# Substitutions in a minibinder against a DUF1801 domain-containing protein

The surface that the binder covers on its target, a DUF1801 domain-containing protein from Pseudomonadota, has three neighboring parts: an aromatic patch with a methionine beside it, a polar patch with histidines and an arginine, and a loop that carries a glutamate. Whether a substitution strengthened, weakened or preserved binding was judged by computation, and the structures were likewise modelled, not measured.

Target: MPKKTVDDYIASLSSDQAAMVTALRALVRQHAPGAEEAVKWSQPTYSLRGPICYIKAHKAHINFGFWWGARLDDPSGLLEGTGEKMRHVRLQAGDPLDTDALGALVQQAVTLNQSLGDPTKIKA

Starting binder, 64 residues: MSRRERRRVARLLRRLARLARRIEDPDARPDVEVQLKSFRKNGGRGSEDEVRDLISFARSLIPR

Predicted structure:
């Protein structure tokens, strides 16, 4: 079975959501250029020494999630969630992206995977 | 798939089901449940690593 690509995922979205996911994809590629891109669990997922972040379009919003989310410095207060490690930014299609703040979250997440290791293998 | 592998996958799917009930995020919980149902329907062939990865994802969503 051929695996669904992130291009395939984007092609399945409404135009507004496709634009947002495309912008987030570009932001992740900019700040995590060595990360592997794949569709896992029906969502674009980025990995470098374990998972870093994902992008998930829901019916009414888009979540931009981070495996090391609980350890990210988030002065803009973008992160939501109650998980032990996982946090996400909730976005609406058509909203302006705070690319500086989001980029800083991605850069920190990459650094955490490189320094602490794969978040799925470290007990929280 | 061997009988031992099938038994391990079945155990992992039960674990995933218990974790899914603890996810509070109203978006993520249904997504995990859909994947759980898919693994159960397909009989778990070649899926042990995928189920382990989904368990790790689910655990990341659960409060301590």
């Amino acid at each position: 079975m051929p695996k669904k690509t992130v291009d395939d995922y984007i092609a399945s979205l409404s135009s507004d959501q496709a634009a947002m996911v495309t912008a987030l994809r570009a932001l992740v590629r900019q700040h995590a250029p060595g990360a592997e891109e794949a569709v896992k669990w029906s969502q674009p997922t980025y990995s470098l020494r374990g998972p870093i972040c994902y992008i998930k379009a829901h019916k009414a919003h888009i979540n931009f999630g981070f495996w090391w989310g609980a350890r990210l410095d988030d002065p803009s207060g973008l992160l939501e969630g109650t998980g032990e490690k996982m946090r996400h930014v909730r976005l609406q299609a058509g909203d302006p992206l705070d690319t500086d703040a989001l980029g800083a979250l991605v850069q920190q997440a990459v650094t955490l995977n490189q320094s602490l290791g794969d978040p799925t293998k470290i007990k929280a | 798939m061997s009988r031992r592998e099938r038994r391990r996958v079945a155990r992992l799917l039960r674990r995933l089901a218990r974790l899914a009930r603890r996810i509070e995020d109203p978006d993520a919980r249904p997504d995990v449940e859909v994947q759980l149902k898919s693994f159960r329907k397909n009989g778990g062939r070649g899926s042990e690593d995928e189920v382990r990865d989904l368990i790790s994802f689910a655990r990341s969503l659960i409060p301590r």

In the starting model, helix 3 of the binder covered the aromatic patch. Its F57 lay against W41, Y54, W67 and M86 of the target, with D53 and L54 also on W41, S56 on T120, and S60 and L61 on M86. From helix 2, Q35 reached W41 and S42, while D27 sat in the polar patch, touching H58, hydrogen bonding to H61 and forming a salt bridge with R90. At the binder's C-terminus, the backbone of I62 bonded to that of E84, and R64 paired with the E84 side chain.

## 1. Trial 1: E24I + D31S

Both substitutions were made in the starting design. E24, in the loop before helix 2, made only slight contact with the target's T82. D31, on helix 2, sat at the edge of K56 and H58. The double variant was predicted to bind more weakly, and the starting design was kept. The model gave no dependable placement for the new side chains, so their contacts cannot be described. Both substitutions removed a negative charge, and the loss of D31's charge near K56 may have contributed, but the two effects were not separated.

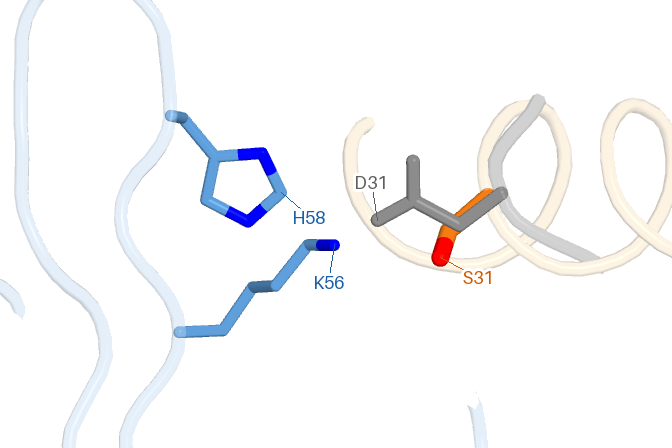
Close-up of D31S with target residues K56 and H58; the old side chain is gray, the new one orange and the target's residues blue. Throughout, dashed lines are the polar contacts of just the one model drawn; some don't hold up in repeat predictions, and the text doesn't count them.

## 2. Trial 2: E50N + D53G

This trial also began from the starting design and changed two acidic residues of helix 3. E50 only grazed W41 of the target, whereas D53 rested against it more fully. Computed binding went down, and neither substitution was carried forward. The new residues could not be placed with confidence. Glycine has no side chain to cover W41 and tends to loosen helices, which may explain part of the loss, though E50N could also have contributed.

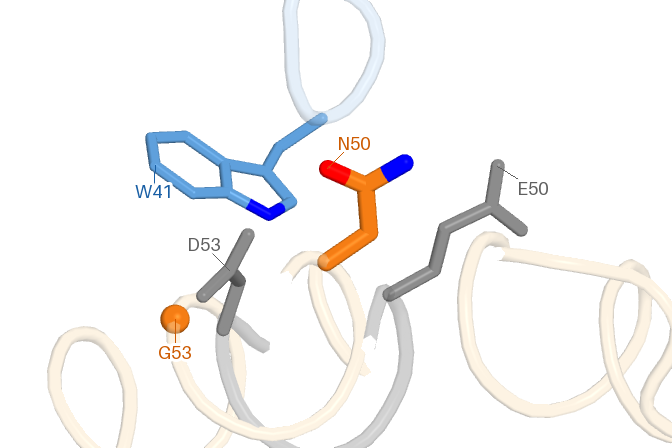
Close-up of E50N and D53G with target residue W41.

## 3. Trial 3: D27L

D27 was the binder's main polar anchor: it touched H58, hydrogen bonded to H61 and formed a salt bridge with R90 of the target. Here it alone was replaced, by a leucine of similar size but without charge. The substitution was predicted to impair binding, and the starting design remained the best design so far. No reliable arrangement emerged for L27. Leucine can neither pair with an arginine nor hydrogen bond to a histidine, which probably accounts for the result.

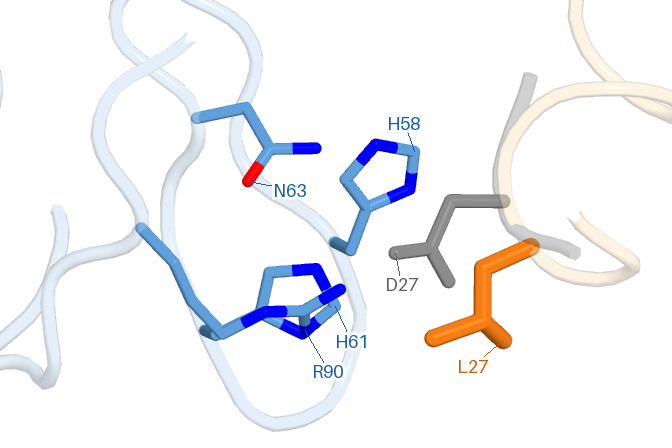
Close-up of D27L, laid onto the earlier design's pose, with target residues H58, H61, N63 and R90.

## 4. Trial 4: S60A + L61H

Near the end of helix 3, S60 and L61 both lay against the target's M86, and the backbone of S60 also bonded to the backbone of M86. With both replaced, the design was predicted to bind more tightly than the start, so A60 and H61 were carried forward. A60 kept the backbone bond and the contact with M86, and H61 stayed on M86 as well. Alanine may suit the nonpolar methionine better than serine does, but the contacts were nearly unchanged and the trial does not show which substitution helped.

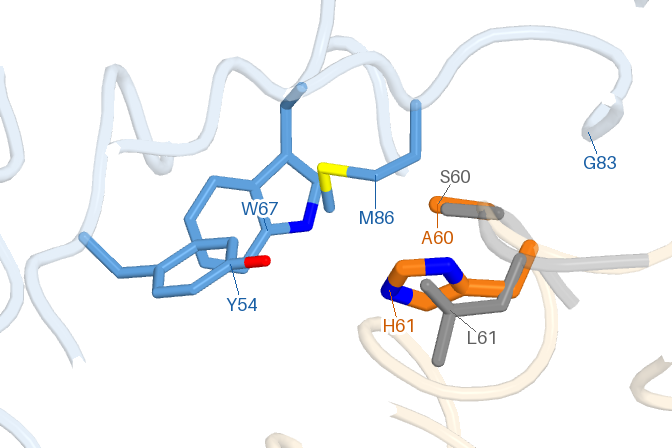
Close-up of S60A and L61H with target residues Y54, W67, G83 and M86.

## 5. Trial 5: L54F

L54, on helix 3, covered part of W41 on the target. The substitution exchanged this aliphatic side chain for an aromatic one. Computed binding was essentially unchanged, and L54 was retained. F54 rested on W41 just as leucine had, which suggests that the tryptophan accepts either kind of nonpolar side chain.

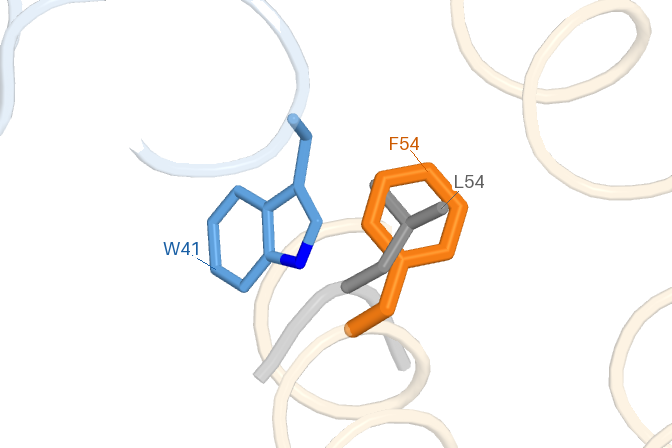
Close-up of L54F with target residue W41.

## 6. Trial 6: E24R

This substitution reversed the charge of E24, which made only slight contact with T82 of the target. The variant was predicted to bind about as well as the best design so far, which was left as it was. R24 stayed near T82 with an equally slight contact. Threonine is uncharged, so it probably gave neither sign of charge a clear advantage.

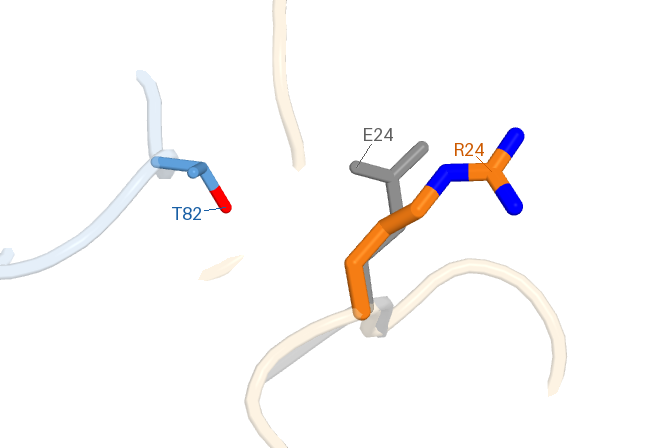
Close-up of E24R with target residue T82.

## 7. Trial 7: D27F + A60L

In the best design so far, D27 touched H58 and hydrogen bonded to H61 and N63 of the target, while A60 lay on M86 and shared a backbone bond with it. Both were replaced by larger nonpolar residues. Computed binding fell by a large margin, and the pair was dropped. Neither new side chain had a trustworthy position. Phenylalanine cannot replace aspartate's hydrogen bonds, and this may be one cause, but the added bulk of L60 was not tested separately.

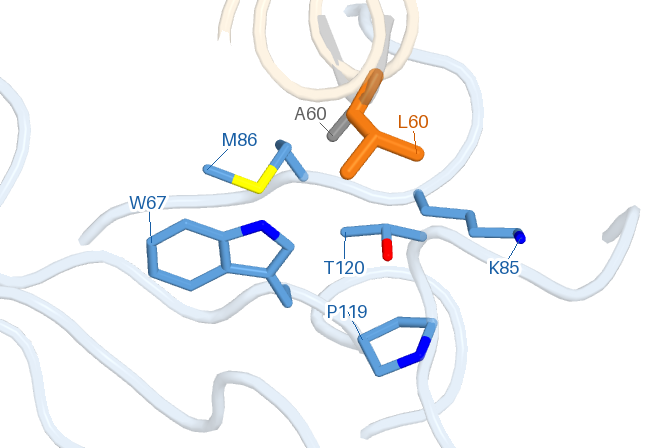
Close-up of A60L with target residues W67, K85, M86, P119 and T120.

## 8. Trial 8: E50K + A60P

E50 brushed against W41 of the target, and A60 made its contact and backbone bond with M86. The combined variant was predicted to bind more weakly, so both residues were kept. K50 had no lasting contact with the target. P60 touched W67 and M86 and retained backbone bonding, now to K85 and M86, yet Q35 and L54 lost their contacts with W41, and D53 lost a salt bridge with K40. Proline fits poorly within helices and may have shifted helix 3, although K50 could also have played a part.

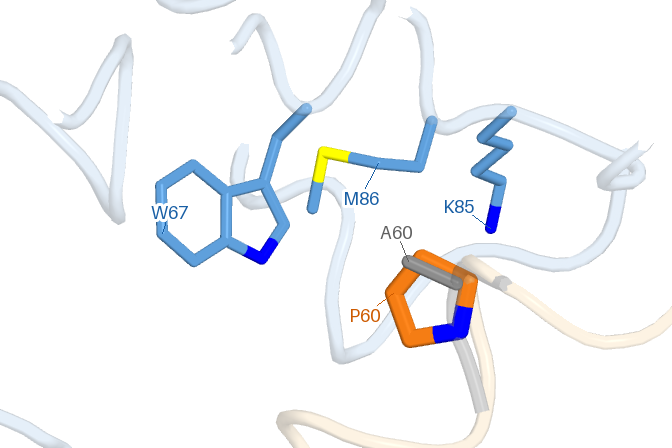
Close-up of A60P with target residues W67, K85 and M86.

## 9. Trial 9: D25T

D25, in the loop leading into helix 2, made only a light contact with H88 of the target. Threonine removed its negative charge. The substitution was predicted to impair binding severely, and D25 stayed. The position of T25 could not be modelled reliably. The slight original contact does not explain so large a loss; the missing charge may matter in some way that the contacts do not reveal.

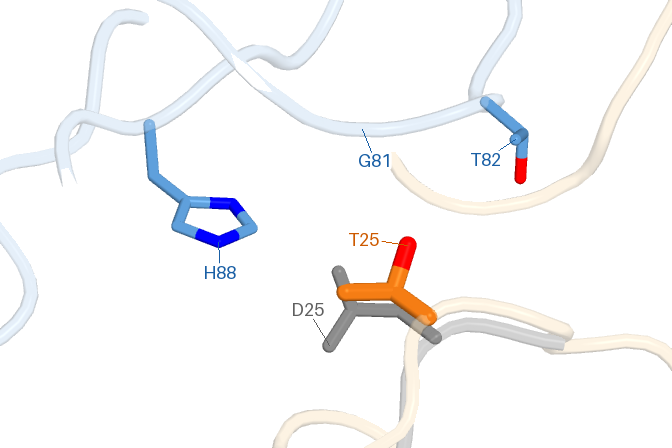
Close-up of D25T with target residues G81, T82 and H88.

## 10. Trial 10: D53K

On helix 3, D53 formed a salt bridge with K40 of the target and lay against W41. This substitution put a positive charge in its place. Computed binding went down, and D53 was retained. K53 still covered W41 but now sat close to K40, and a salt bridge between the binder's R64 and the target's E84 appeared without making up the difference. Repulsion between the two lysines is the likely reason.

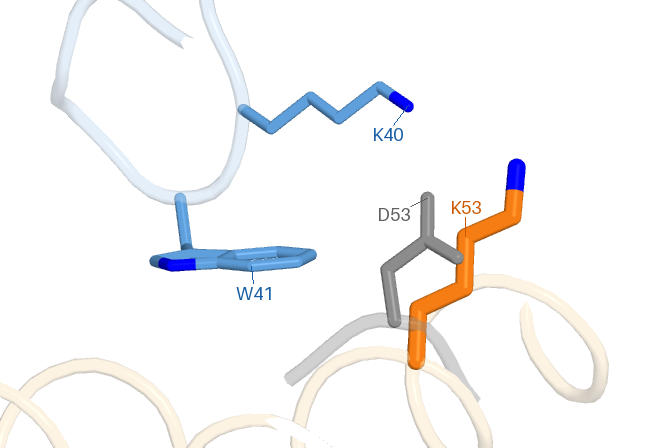
Close-up of D53K with target residues K40 and W41.

## 11. Trial 11: P63D

P63, in the C-terminal tail, lightly touched T82, G83 and E84 of the target. Aspartate brought a negative charge to this position. The variant was predicted to bind more weakly, leaving the best design so far in place. D63 did gain a side-chain hydrogen bond to the backbone of E84. Its charge, however, lay near another acidic residue, which may have cost more than the new bond supplied.

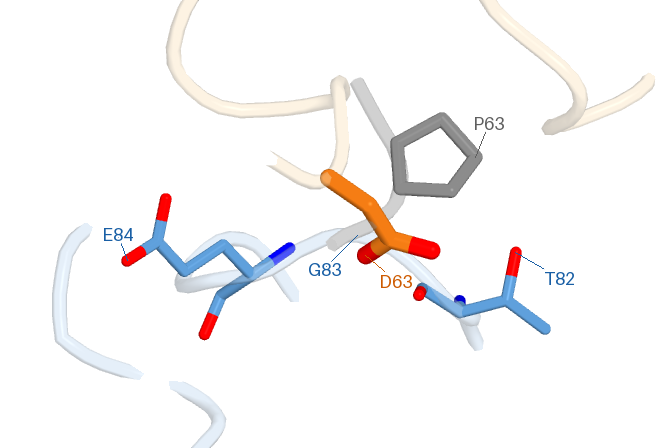
Close-up of P63D with target residues T82, G83 and E84.

## 12. Trial 12: R6Q + G46A + E50D

Two of these positions, R6 on helix 1 and G46 in the loop before helix 3, had no lasting contact with the target; E50 only grazed W41. Computed binding held level, and none of the three substitutions was adopted. Q6 and A46 remained away from the target, while D50 formed a salt bridge with K3. That interaction evidently brought no clear net gain in the prediction, and the contacts do not show why.

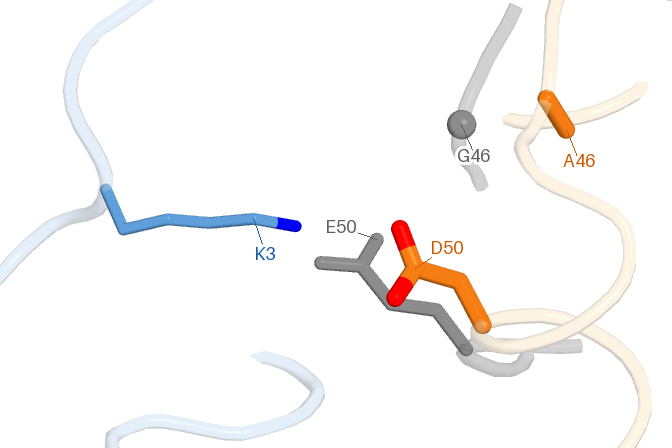
Close-up of G46A and E50D with target residue K3.

## 13. Trial 13: D27N + D31N + R64I

These substitutions removed three charges. D27 touched H58 and hydrogen bonded to H61 and N63 of the target, D31 sat near K56 and H58, and R64 lay against E84. The triple variant was predicted to bind far more weakly and was not kept. None of the new side chains could be placed with confidence. Asparagine is close to aspartate in size, so the loss of charge is a plausible cause, but the trial cannot divide the effect among the three positions.

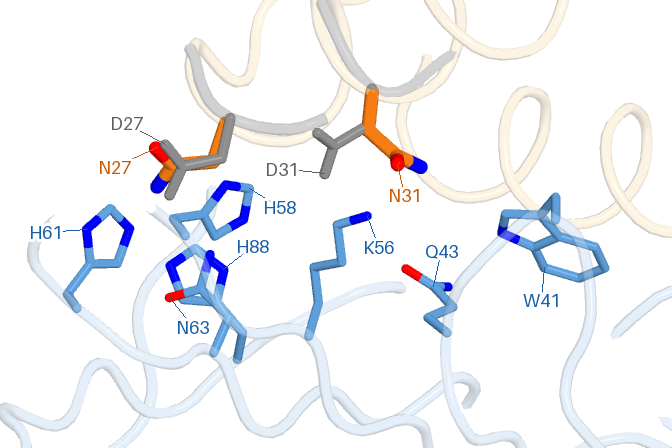
Close-up of D27N and D31N, laid onto the earlier design's pose, with target residues W41, Q43, K56, H58, H61, N63 and H88.

## 14. Trial 14: G46A + E50D + L54F

This trial joined three substitutions at positions already examined. G46 did not contact the target, E50 brushed W41, and L54 covered W41. Together they were predicted to improve binding, and A46, D50 and F54 became part of the best design so far. D50 now hydrogen bonded to W41, F54 remained against the same tryptophan, and A46 stayed clear of the target, while D53 lost its salt bridge with K40. Better engagement of W41 may explain the gain, though no single substitution can be credited.

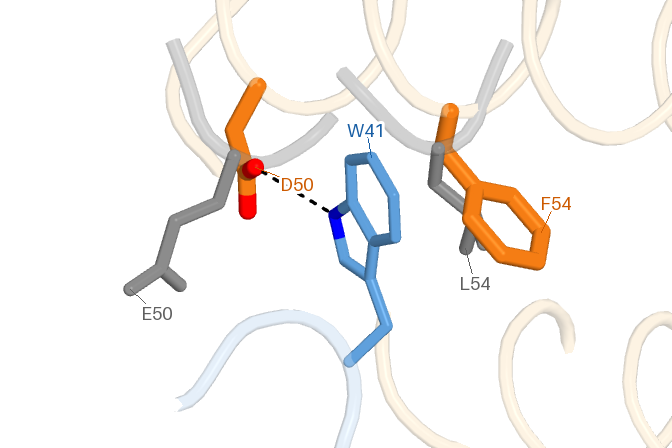
Close-up of E50D and L54F with target residue W41.

## 15. Trial 15: E33R

E33, on helix 2, had no lasting contact with the target, and the substitution reversed its charge. Predicted binding was about the same, so E33 was kept. R33 did not reach the target either, which fits the lack of a clear effect.

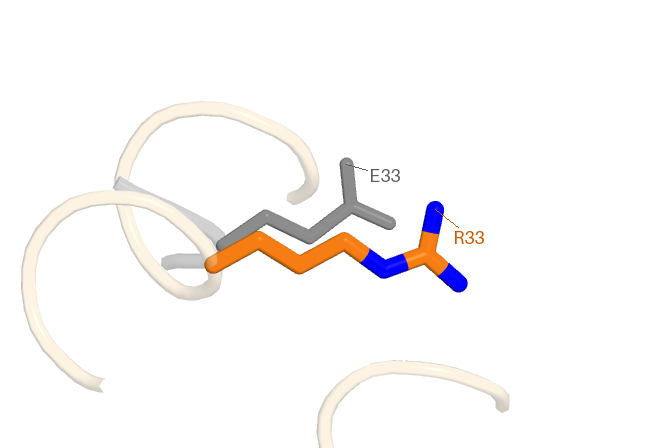
Close-up of E33R, with no target residue close enough to be drawn.

## 16. Trial 16: S56A

S56, on helix 3, lay against T120 of the target without a hydrogen bond between them. Alanine removed its hydroxyl group. The substitution was predicted to improve binding and was carried forward. A56 kept the contact with T120. Burying a small nonpolar side chain probably costs less than burying a hydroxyl that has no partner on the target.

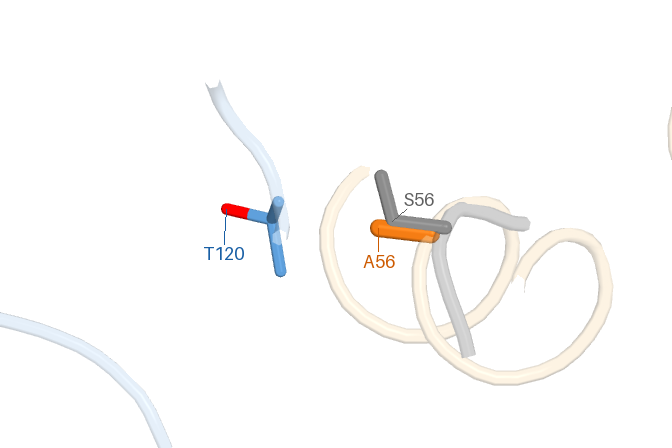
Close-up of S56A with target residue T120.

## 17. Trial 17: D25E + D27Y + I62L

D25 made light contact with G81, T82 and H88 of the target. D27 touched H58, hydrogen bonded to H61 and N63, and formed a salt bridge with R90. The backbone of I62 bonded to that of E84. With all three replaced, computed binding dropped sharply, and the variant was set aside. E25 rested on G81 and hydrogen bonded to the backbone of T82, and L62 kept its backbone bond. Y27 touched H61 and R90 and hydrogen bonded to R90, but A60 lost a backbone bond with K85. Tyrosine lacks aspartate's charge to pair with R90, a likely part of the loss, though the other substitutions may have added to it.

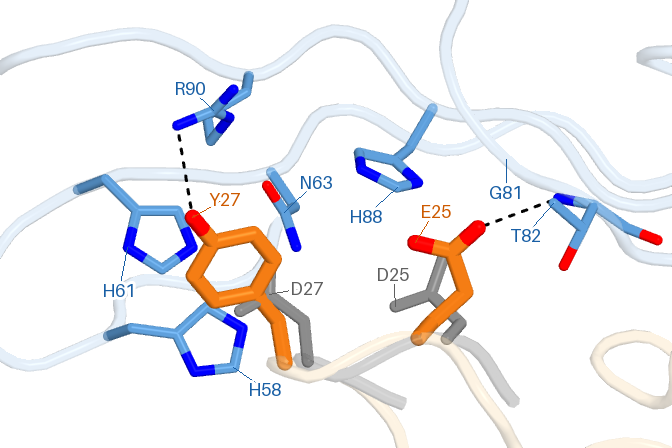
Close-up of D25E and D27Y with target residues H58, H61, N63, G81, T82, H88 and R90.

## 18. Trial 18: H61D

H61, near the end of helix 3, lay against M86 of the target. Aspartate replaced it with a smaller, negatively charged side chain. The variant was predicted to bind far more weakly, and H61 was retained. D61 still touched M86, so the contact itself was not lost. A negative charge is poorly suited to a nonpolar methionine, which may explain the result.

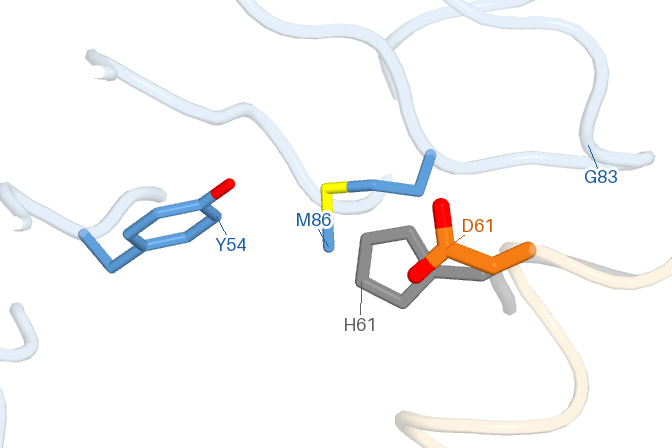
Close-up of H61D with target residues Y54, G83 and M86.

## 19. Trial 19: P30R

P30, on helix 2, had no lasting contact with the target. Arginine took its place. The design was predicted to bind more tightly, and R30 was carried forward. R30 did not contact the target either, but the binder's E24 gained a hydrogen bond to T82. Arginine suits a helix better than proline does, so an indirect effect through helix 2 is possible, though the contacts do not establish it.

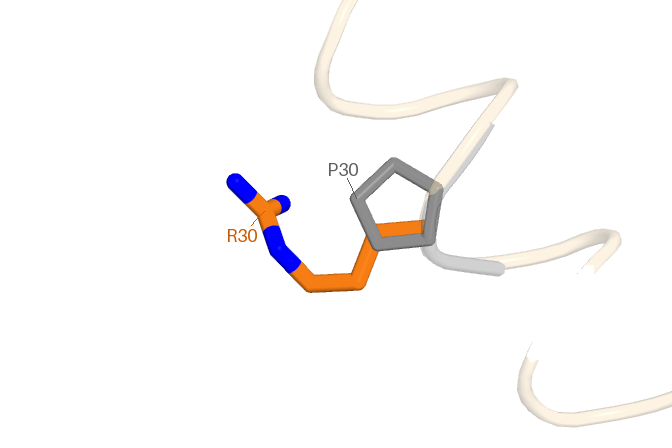
Close-up of P30R, with no target residue close enough to be drawn.

## The final design

The design from trial 19 was the overall best, and it was predicted to bind far more tightly than the start. It carried P30R + G46A + E50D + L54F + S56A + S60A + L61H.

Final binder: MSRRERRRVARLLRRLARLARRIEDPDARRDVEVQLKSFRKNGGRASEDDVRDFIAFARAHIPR

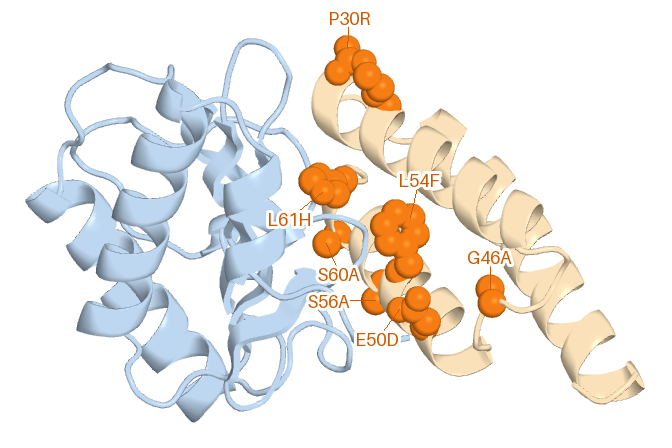
The whole final complex, with the target pale blue, the binder pale orange and the side chains that differ from the start shown as orange spheres.

## What this target wants from a binder

The predictions favor a nonpolar helix face over the target's W41, Y54, W67 and M86. F57 spanned all four and was never varied. At position 54, leucine and phenylalanine served about equally when exchanged alone. Small alanines suited positions 56 and 60, although only S56A was tested by itself. Position 61 accepted histidine against M86 but not aspartate.

The polar patch calls for aspartate at position 27, where it met H58, H61, N63 and R90. Leucine alone impaired predicted binding, and phenylalanine, asparagine and tyrosine each appeared in variants that fared far worse. Keeping D25 is also favored, for reasons the contacts leave open. At position 53, an acidic residue is preferable to lysine, which comes too close to K40.

Beside E84, the predictions favor keeping P63 over an added negative charge, along with the backbone bond from I62. R64 suits the acidic E84, though its replacement was tested only in combination. Substitutions away from the interface can still matter, as P30R suggested, but E33R shows that they need not.